Side-chain substitutions in a nanobody against a bacterial ester cyclase

The target was an ester cyclase from bacteria. Its site was a largely helical surface with adjoining loops, where acidic side chains lay beside small and hydrophobic ones. The binder was a nanobody (VHH) of 115 residues, numbered here sequentially along the chain, not by an antibody scheme.

Target sequence: MGDVMDTSKAVIQRFNREVIENGDMAAFAELVAPDFVNHSAPPGVSPGPDGFAGFFTGMLHPALSDIRVHIHEQIEENGKVVTRKTIEATHTGAFFGQPASGKRIAIHAMDIVVVRDGKYAEHWSCADLYGALAQIRAA

Starting nanobody: EVQLVESGGGLVQAGESLRLSCAASGSSSSIKAAGWYRQPPGKQREGVAAISASGSTFYAESVKGRFAISKANAKNTVYLQMNSLRPEDTAVYYCKVRLESGTYWGQGTQVTVSS

Co-folded model of the target and the binder:
Amino acid sequence: MGDVMDTSKAVIQRFNREVIENGDMAAFAELVAPDFVNHSAPPGVSPGPDGFAGFFTGMLHPALSDIRVHIHEQIEENGKVVTRKTIEATHTGAFFGQPASGKRIAIHAMDIVVVRDGKYAEHWSCADLYGALAQIRAA
Amino acid sequence: EVQLVESGGGLVQAGESLRLSCAASGSSSSIKAAGWYRQPPGKQREGVAAISASGSTFYAESVKGRFAISKANAKNTVYLQMNSLRPEDTAVYYCKVRLESGTYWGQGTQVTVSS
């Protein structure tokens, strides 16, 4: 049980480094279960692996470059890992209706992940998009 | 030593098809995951398609419905079937393979689609 929870944190750290920071979709394919469910998928977006992959390939990585993820803490309870993090990036493409600004922004986020058999099985998230857009719009 | 070799690129007309191959040599371990990436002229490298060990596939929205990633277990080879090609698909295409020993990139193959 302890080894499974330690492994879960490591899987999540790999995902944040390889997929989020580096845009590595082969890592995505390795680390995300075929029956994965994103409970925080936006309306009209598939909650399965396709919708989750589409967020990275269709929105995040086209909009943001030089991504660094700063994990502040991870908390495990009842088979879930909560990660509190900041996604730091340069705004180099269209991002939620904002054309590229060239600004370095910080997106504060928390997520909850269930890792099963070494893969993402379930995911919840909340990110401070309003704060990110305020940074882009600031003089 | 693991080496990936991409092949099957070239010059084609819009609307035509190409099939890229990526053969892995020097390893007996199974493929954990693989993907195809492309770098259009003057742009950053972008992900195109990925396939898991179990065969689940993922595509960039710009190629969904036109491109198909697959693998041949017996040949340790990953393929990208590219149909209905458009000039904006012009790029150097790279394969990437995740093995137990690590992640490996191919050398790249040019695909040029003329209008």
């Amino acid at each position: 049980m302890g080894d499974v929870m330690d492994t879960s944190k490591a899987v999540i750290q790999r995902f944040n480094r390889e997929v989020i920071e580096n845009g590595d979709m082969a890592a995505f394919a390795e680390l995300v279960a075929p029956d994965f469910v994103n409970h925080s998928a936006p309306p009209g977006v598939s909650p399965g692996p396709d919708g989750f992959a589409g967020f990275f390939t269709g929105m995040l990585h086209p909009a943001l470059s030089d991504i660094r993820v700063h994990i502040h803490e991870q908390i495990e309870e009842n088979g879930k890992v909560v990660t509190r993090k900041t996604i730091e990036a340069t705004h180099t493409g269209a991002f939620f209706g904002q054309p590229a600004s060239g600004k370095r922004i910080a997106i504060h986020a928390m997520d909850i992940v269930v890792v099963r058999d070494g893969k993402y099985a379930e995911h919840w998230s909340c990110a401070d998009l309003y704060g990110a857009l305020a940074q882009i719009r600031a003089a | 030593e693991v080496q990936l070799v991409e092949s099957g690129g070239g010059l084609v007309q819009a609307g035509e098809s190409l099939r890229l191959s990526c053969a892995a040599s020097g390893s007996s371990s199974s493929i954990k995951a693989a993907g195809w990436y492309r770098q259009p002229p003057g742009k950053q490298r972008e992900g195109v398609a990925a396939i898991s060990a179990s065969g689940s596939t993922f595509y960039a929205e710009s190629v969904k419905g036109r491109f198909a990633i697959s693998k041949a277990n017996a040949k340790n080879t990953v393929y990208l079937q590219m149909n209905s090609l458009r000039p904006e698909d012009t790029a150097v295409y790279y394969c990437k393979v995740r093995l137990e020993s690590g992640t490996y990139w191919g050398q790249g193959t040019q695909v040029t689609v003329s209008s």

In the starting model, the binder's CDR1 residues K32 and A33 lay against target E30, with A33 also touching A26 and A29. In CDR2, A50 met target M25, S52 met A29, and F58 covered F28, A29, P49 and A53. Framework Y37 hydrogen-bonded to target D24 and the backbone of M25 and A26, while CDR3 residues K96 and R98 formed salt bridges with D24 and E30, respectively.

All structures and binding effects here are computed, and only experiments could confirm them. Each mutant was built from, and compared with, the best design so far, called the incumbent. Substitutions always refer to the binder.

1. S52K reduced predicted binding. The CDR2 serine had rested against target A29, and with lysine the complex could not be modelled reliably. A long, charged side chain probably had too little room so close to the helix.

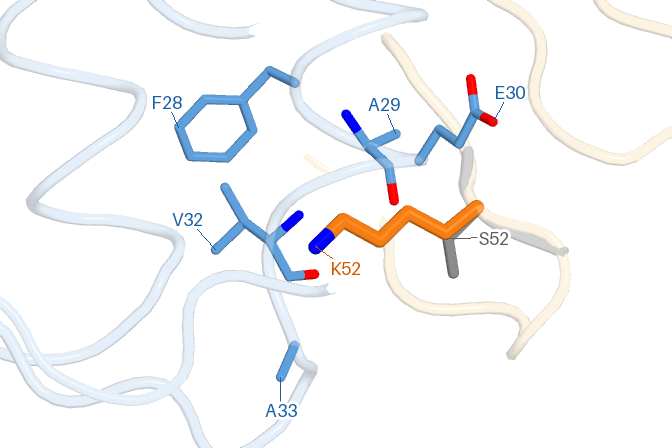
S52K laid onto the earlier pose near target F28, A29 and E30, with the old side chain gray, the new one orange and target residues blue. Only one of the repeated predictions is pictured each time, with dashes for its possible hydrogen bonds; only those that persist from model to model count as bonds in the text.

2. S52M also ranked worse. Methionine is uncharged and might suit the methyl group of target A29, yet the serine's contact gave way to an uncertain binding mode. This pointed to size, more than charge, as the difficulty.

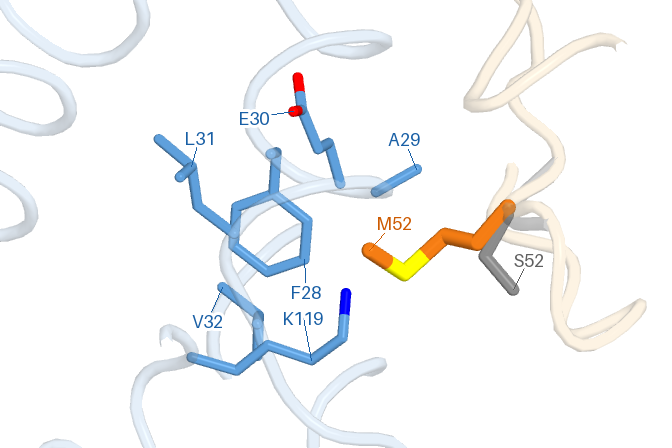
S52M laid onto the earlier pose near target F28, A29, E30 and V32.

3. A33W was computed to be unfavorable. The binder's alanine in CDR1 had nestled against target A26, A29 and E30, whereas the tryptophan mutant had no dependable placement. A space fitted by a methyl group was unlikely to hold an indole ring.

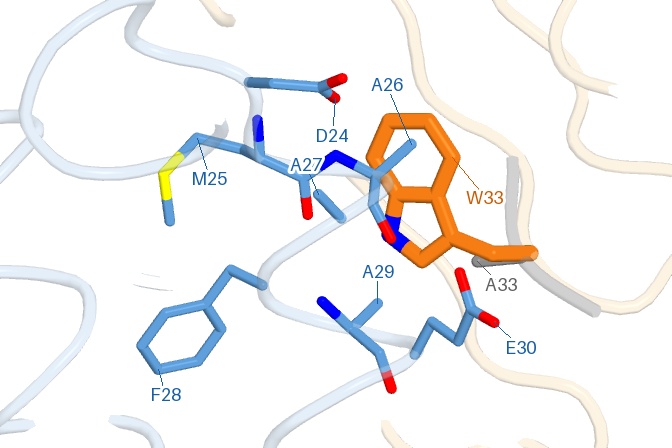
A33W laid onto the earlier pose near target A26, A29 and E30.

4. A50S was predicted to be deleterious. The alanine had touched target M25 from CDR2, and serine left the docking unresolved. Although the change was small, it may have placed a hydroxyl in a nonpolar spot without a hydrogen-bond partner.

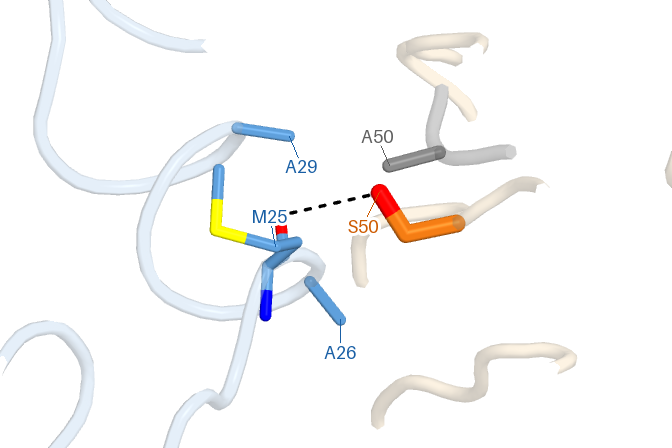
A50S beside target M25, A26 and A29.

5. With S52F, predicted binding was reduced. No trustworthy arrangement replaced the serine's contact with target A29. Charged, flexible and aromatic replacements had now all fared worse here, and their shared feature was greater bulk.

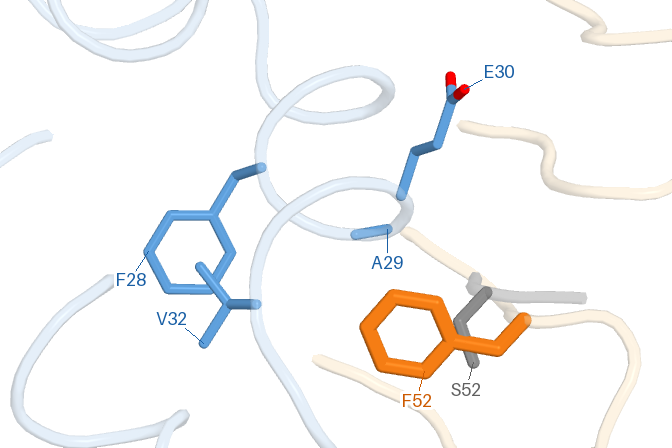
S52F beside target F28, A29, E30 and V32.

6. A33F+F58Y ranked worse. Binder A33 had lain on target A26, A29 and E30, and F58 on F28, A29, P49 and A53, but the mutant's interface was too uncertain to read. Crowding at 33 would echo the tryptophan result, although the new hydroxyl at 58 could also have contributed.

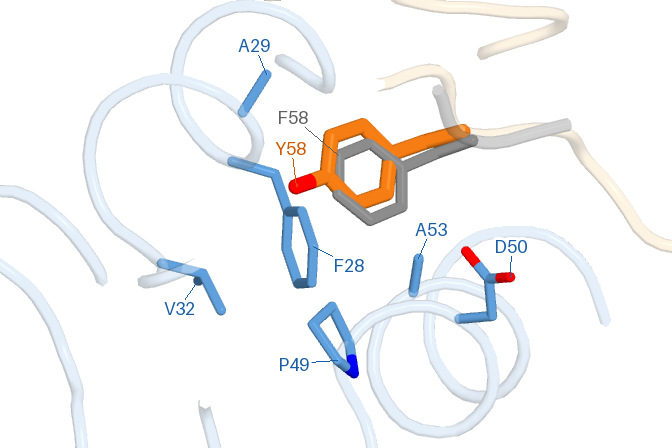
The F58Y substitution near target F28, A29, P49 and A53.

7. R98E was unfavorable in the calculation. The CDR3 arginine had formed a salt bridge with target E30 while lying near the like-charged R14. Glutamate gave no reliable complex, plausibly because repulsion from E30 outweighed any attraction to R14.

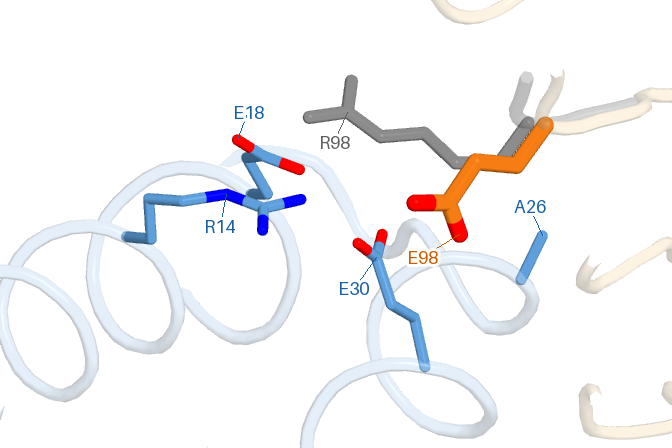
R98E laid onto the earlier pose near target R14, E18 and E30.

8. F58S lowered predicted binding. Phenylalanine had covered the hydrophobic patch of target F28, A29, P49 and A53, and with serine the nanobody found no convincing position. A small polar residue presumably left too much of that patch uncovered.

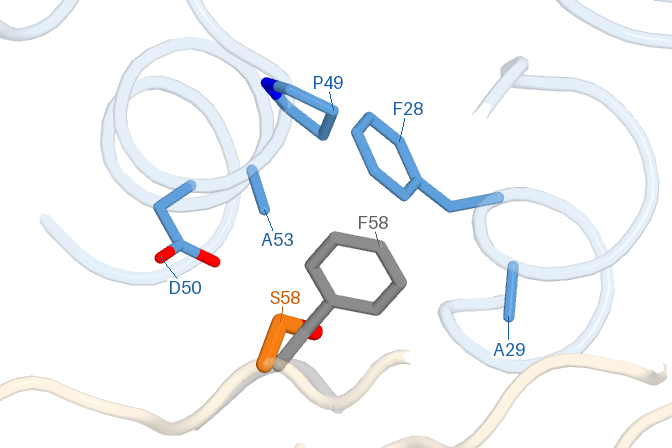
F58S laid onto the earlier pose near target F28, A29, P49 and A53.

9. S54E improved predicted binding and became the incumbent. The CDR2 serine had only grazed target P34, whereas glutamate packed against it, and binder E61 gained a contact with target G58. The longer side chain probably helped by reaching the proline ring, with target K119 nearby to complement its charge.

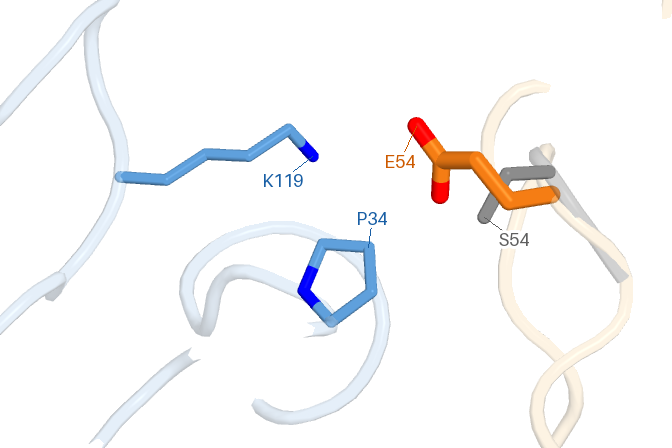
S54E beside target P34 and K119.

10. S56Y+L99F ranked better, and both substitutions were carried forward. In CDR2, tyrosine turned a glancing contact with target P34 into real packing, as suits an aromatic ring beside proline. Neither residue at CDR3 position 99 touched the target consistently. Binder F58, E61 and K96 lost packing against target A53, G58 and D24, respectively. Tyrosine was the likelier contributor, but this mutant could not separate the two.

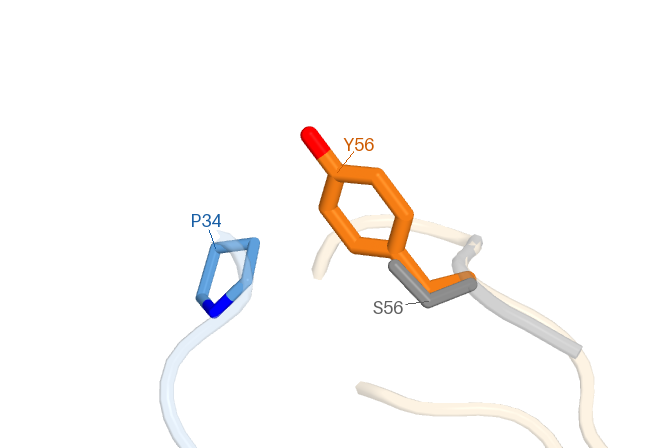
The S56Y substitution beside target P34.

11. A33M was predicted to be strongly deleterious. In the incumbent, the binder's alanine sat against target E30, and methionine left no credible complex. Even a flexible side chain seemed too large for this position.

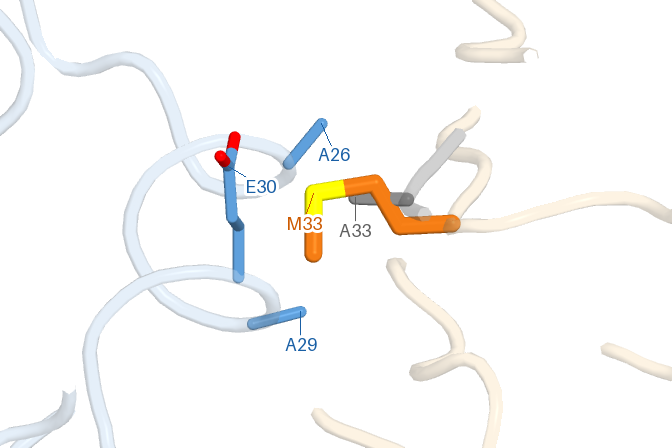
A33M near target A26, A29 and E30.

12. F58L improved predicted binding by a large margin and was kept. Leucine retained the contacts with target F28 and A29 but gave up P49. Binder A33 and Y56 gained packing on target A29, and E54 on P34, while R98 lost a salt bridge with E18. The smaller hydrophobe may have let its neighbors settle closer while still covering the patch.

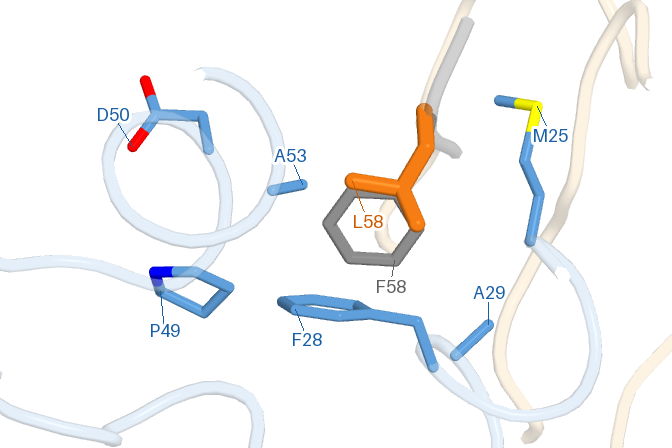
F58L near target F28, A29, P49 and A53.

13. L58R+R98Y ranked far worse. Leucine's packing on target F28 and A29 and arginine's salt bridge with E30 gave way to an indeterminate binding mode. A charge on the hydrophobic patch was a plausible cause, as was a bulky ring beside E30, and their effects could not be separated.

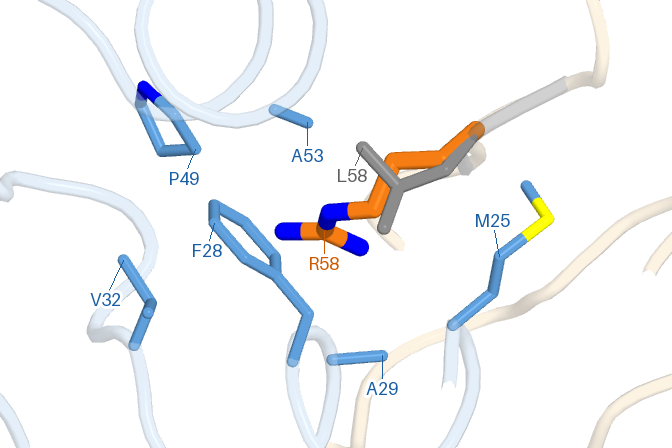
The L58R substitution laid onto the earlier pose near target F28, A29 and P49.

14. Y56S+L58F, which restored two starting residues, sharply reduced predicted binding. Y56 had contacted target A29, V32, P34 and P49 and hydrogen-bonded to the V32 backbone, whereas serine merely brushed P34. Binder E54 also lost a salt bridge with target K119. F58 added contacts with target P49 and A53, and R98 with E18, D24 and A27, but these evidently did not compensate.

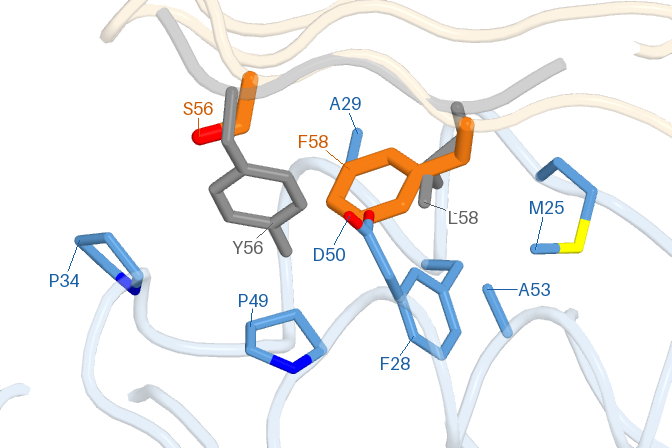
L58F and Y56S near target F28, A29, P34 and P49.

15. Y56G was computed to be highly unfavorable. Glycine kept none of the tyrosine's packing or its hydrogen bond to target V32. Binder A33 and E54 also lost their packing on target A29 and P34, despite gains at Y37, K96 and R98. This single substitution isolated the value of Y56, which appeared to anchor CDR2, although glycine's flexibility may have added to the cost.

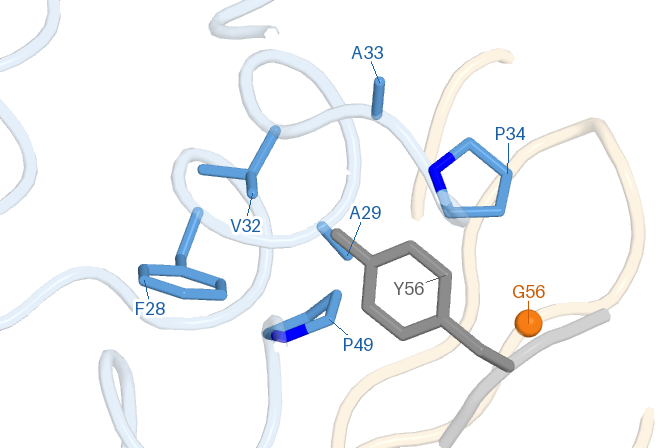
Y56G near target A29, V32, P34 and P49.

16. A33M+Y59F ranked far worse. Binder A33 had packed against target A29 and E30, while Y59 in CDR2 had scarcely reached M25, and the mutant could not be placed with confidence. A33M alone had done similar harm to an earlier incumbent, so it was the likely cause, leaving the effect of Y59F unknown.

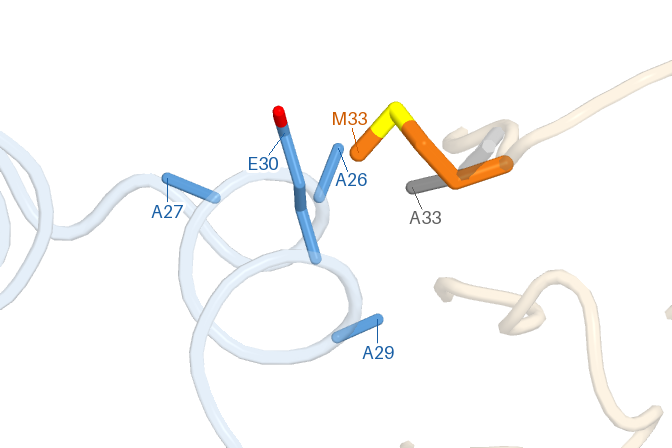
The A33M substitution near target A26, A29 and E30.

17. R98N was predicted to be beneficial and became the incumbent. Asparagine replaced the salt bridge to target E30 with a hydrogen bond and removed a positive charge from beside R14. Binder K32 now packed on E30, though it came near R14 itself. A short, neutral amide apparently satisfied E30 while leaving room for the lysine.

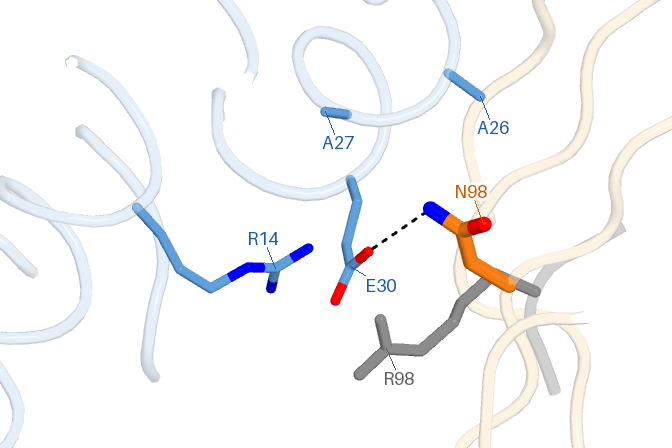
R98N near target R14, A26, A27 and E30.

18. L58Y+N98R greatly reduced predicted binding. Tyrosine touched target F28, A29 and A53, as leucine had, but binder Y56 lost its contact with A29 and its hydrogen bond to V32. Arginine formed salt bridges with target E18, D24 and E30, and again lay near R14, as K32 moved away from it. The larger ring may have displaced Y56, but the mutant also undid the previous gain, so neither substitution could take all the blame.

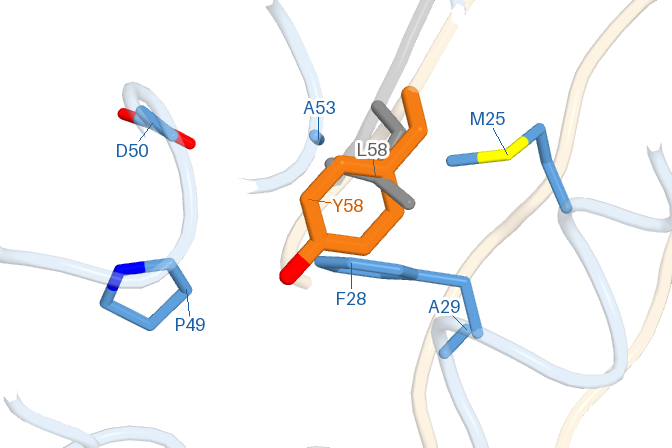
The L58Y substitution near target F28, A29, P49 and A53.

The best design overall was mutant 17, carrying S54E+S56Y+F58L+R98N+L99F. It ranked far better than the starting nanobody, and its interface was modelled with confidence.

Final nanobody: EVQLVESGGGLVQAGESLRLSCAASGSSSSIKAAGWYRQPPGKQREGVAAISAEGYTLYAESVKGRFAISKANAKNTVYLQMNSLRPEDTAVYYCKVNFESGTYWGQGTQVTVSS

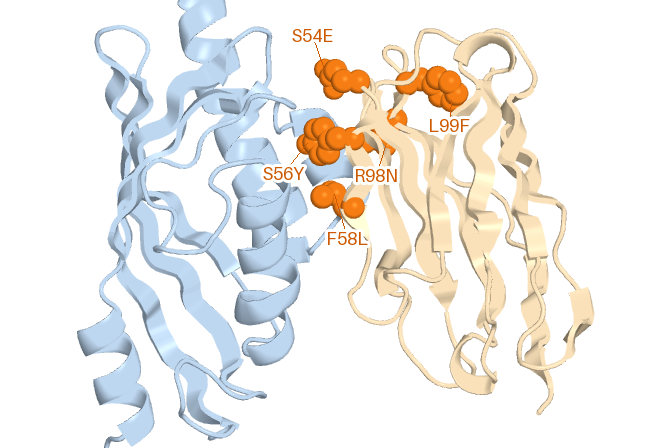
The whole final complex, with the target pale blue, the binder pale orange and side chains that differ from the start as orange spheres.

Taken together, the predictions favored small binder residues where the target helix came closest: alanine at 33 against A29 and E30, serine at 52 against A29, and alanine at 50 against M25. Beside these, they favored a medium-sized hydrophobe, leucine, at 58 over target F28, A29 and A53. Tyrosine at 56 spanned target A29, V32, P34 and P49 and bonded to the V32 backbone, while glutamate at 54 rested on P34 and paired with K119. F99 was carried along without evidence of a contribution of its own.

On the acidic side of the site, the models favored neutral asparagine at 98 as a hydrogen-bond partner for target E30. Binder K32 formed a salt bridge with E30, and Y37 and K96 engaged D24, although those three positions were never varied. The predictions argued against bulk at 33 or 52, a hydroxyl at 50, a small polar residue or a return to an aromatic ring at 58, loss of the tyrosine at 56, and an acid at 98. Close fit around target A29 and P34 appeared to matter more than additional salt bridges.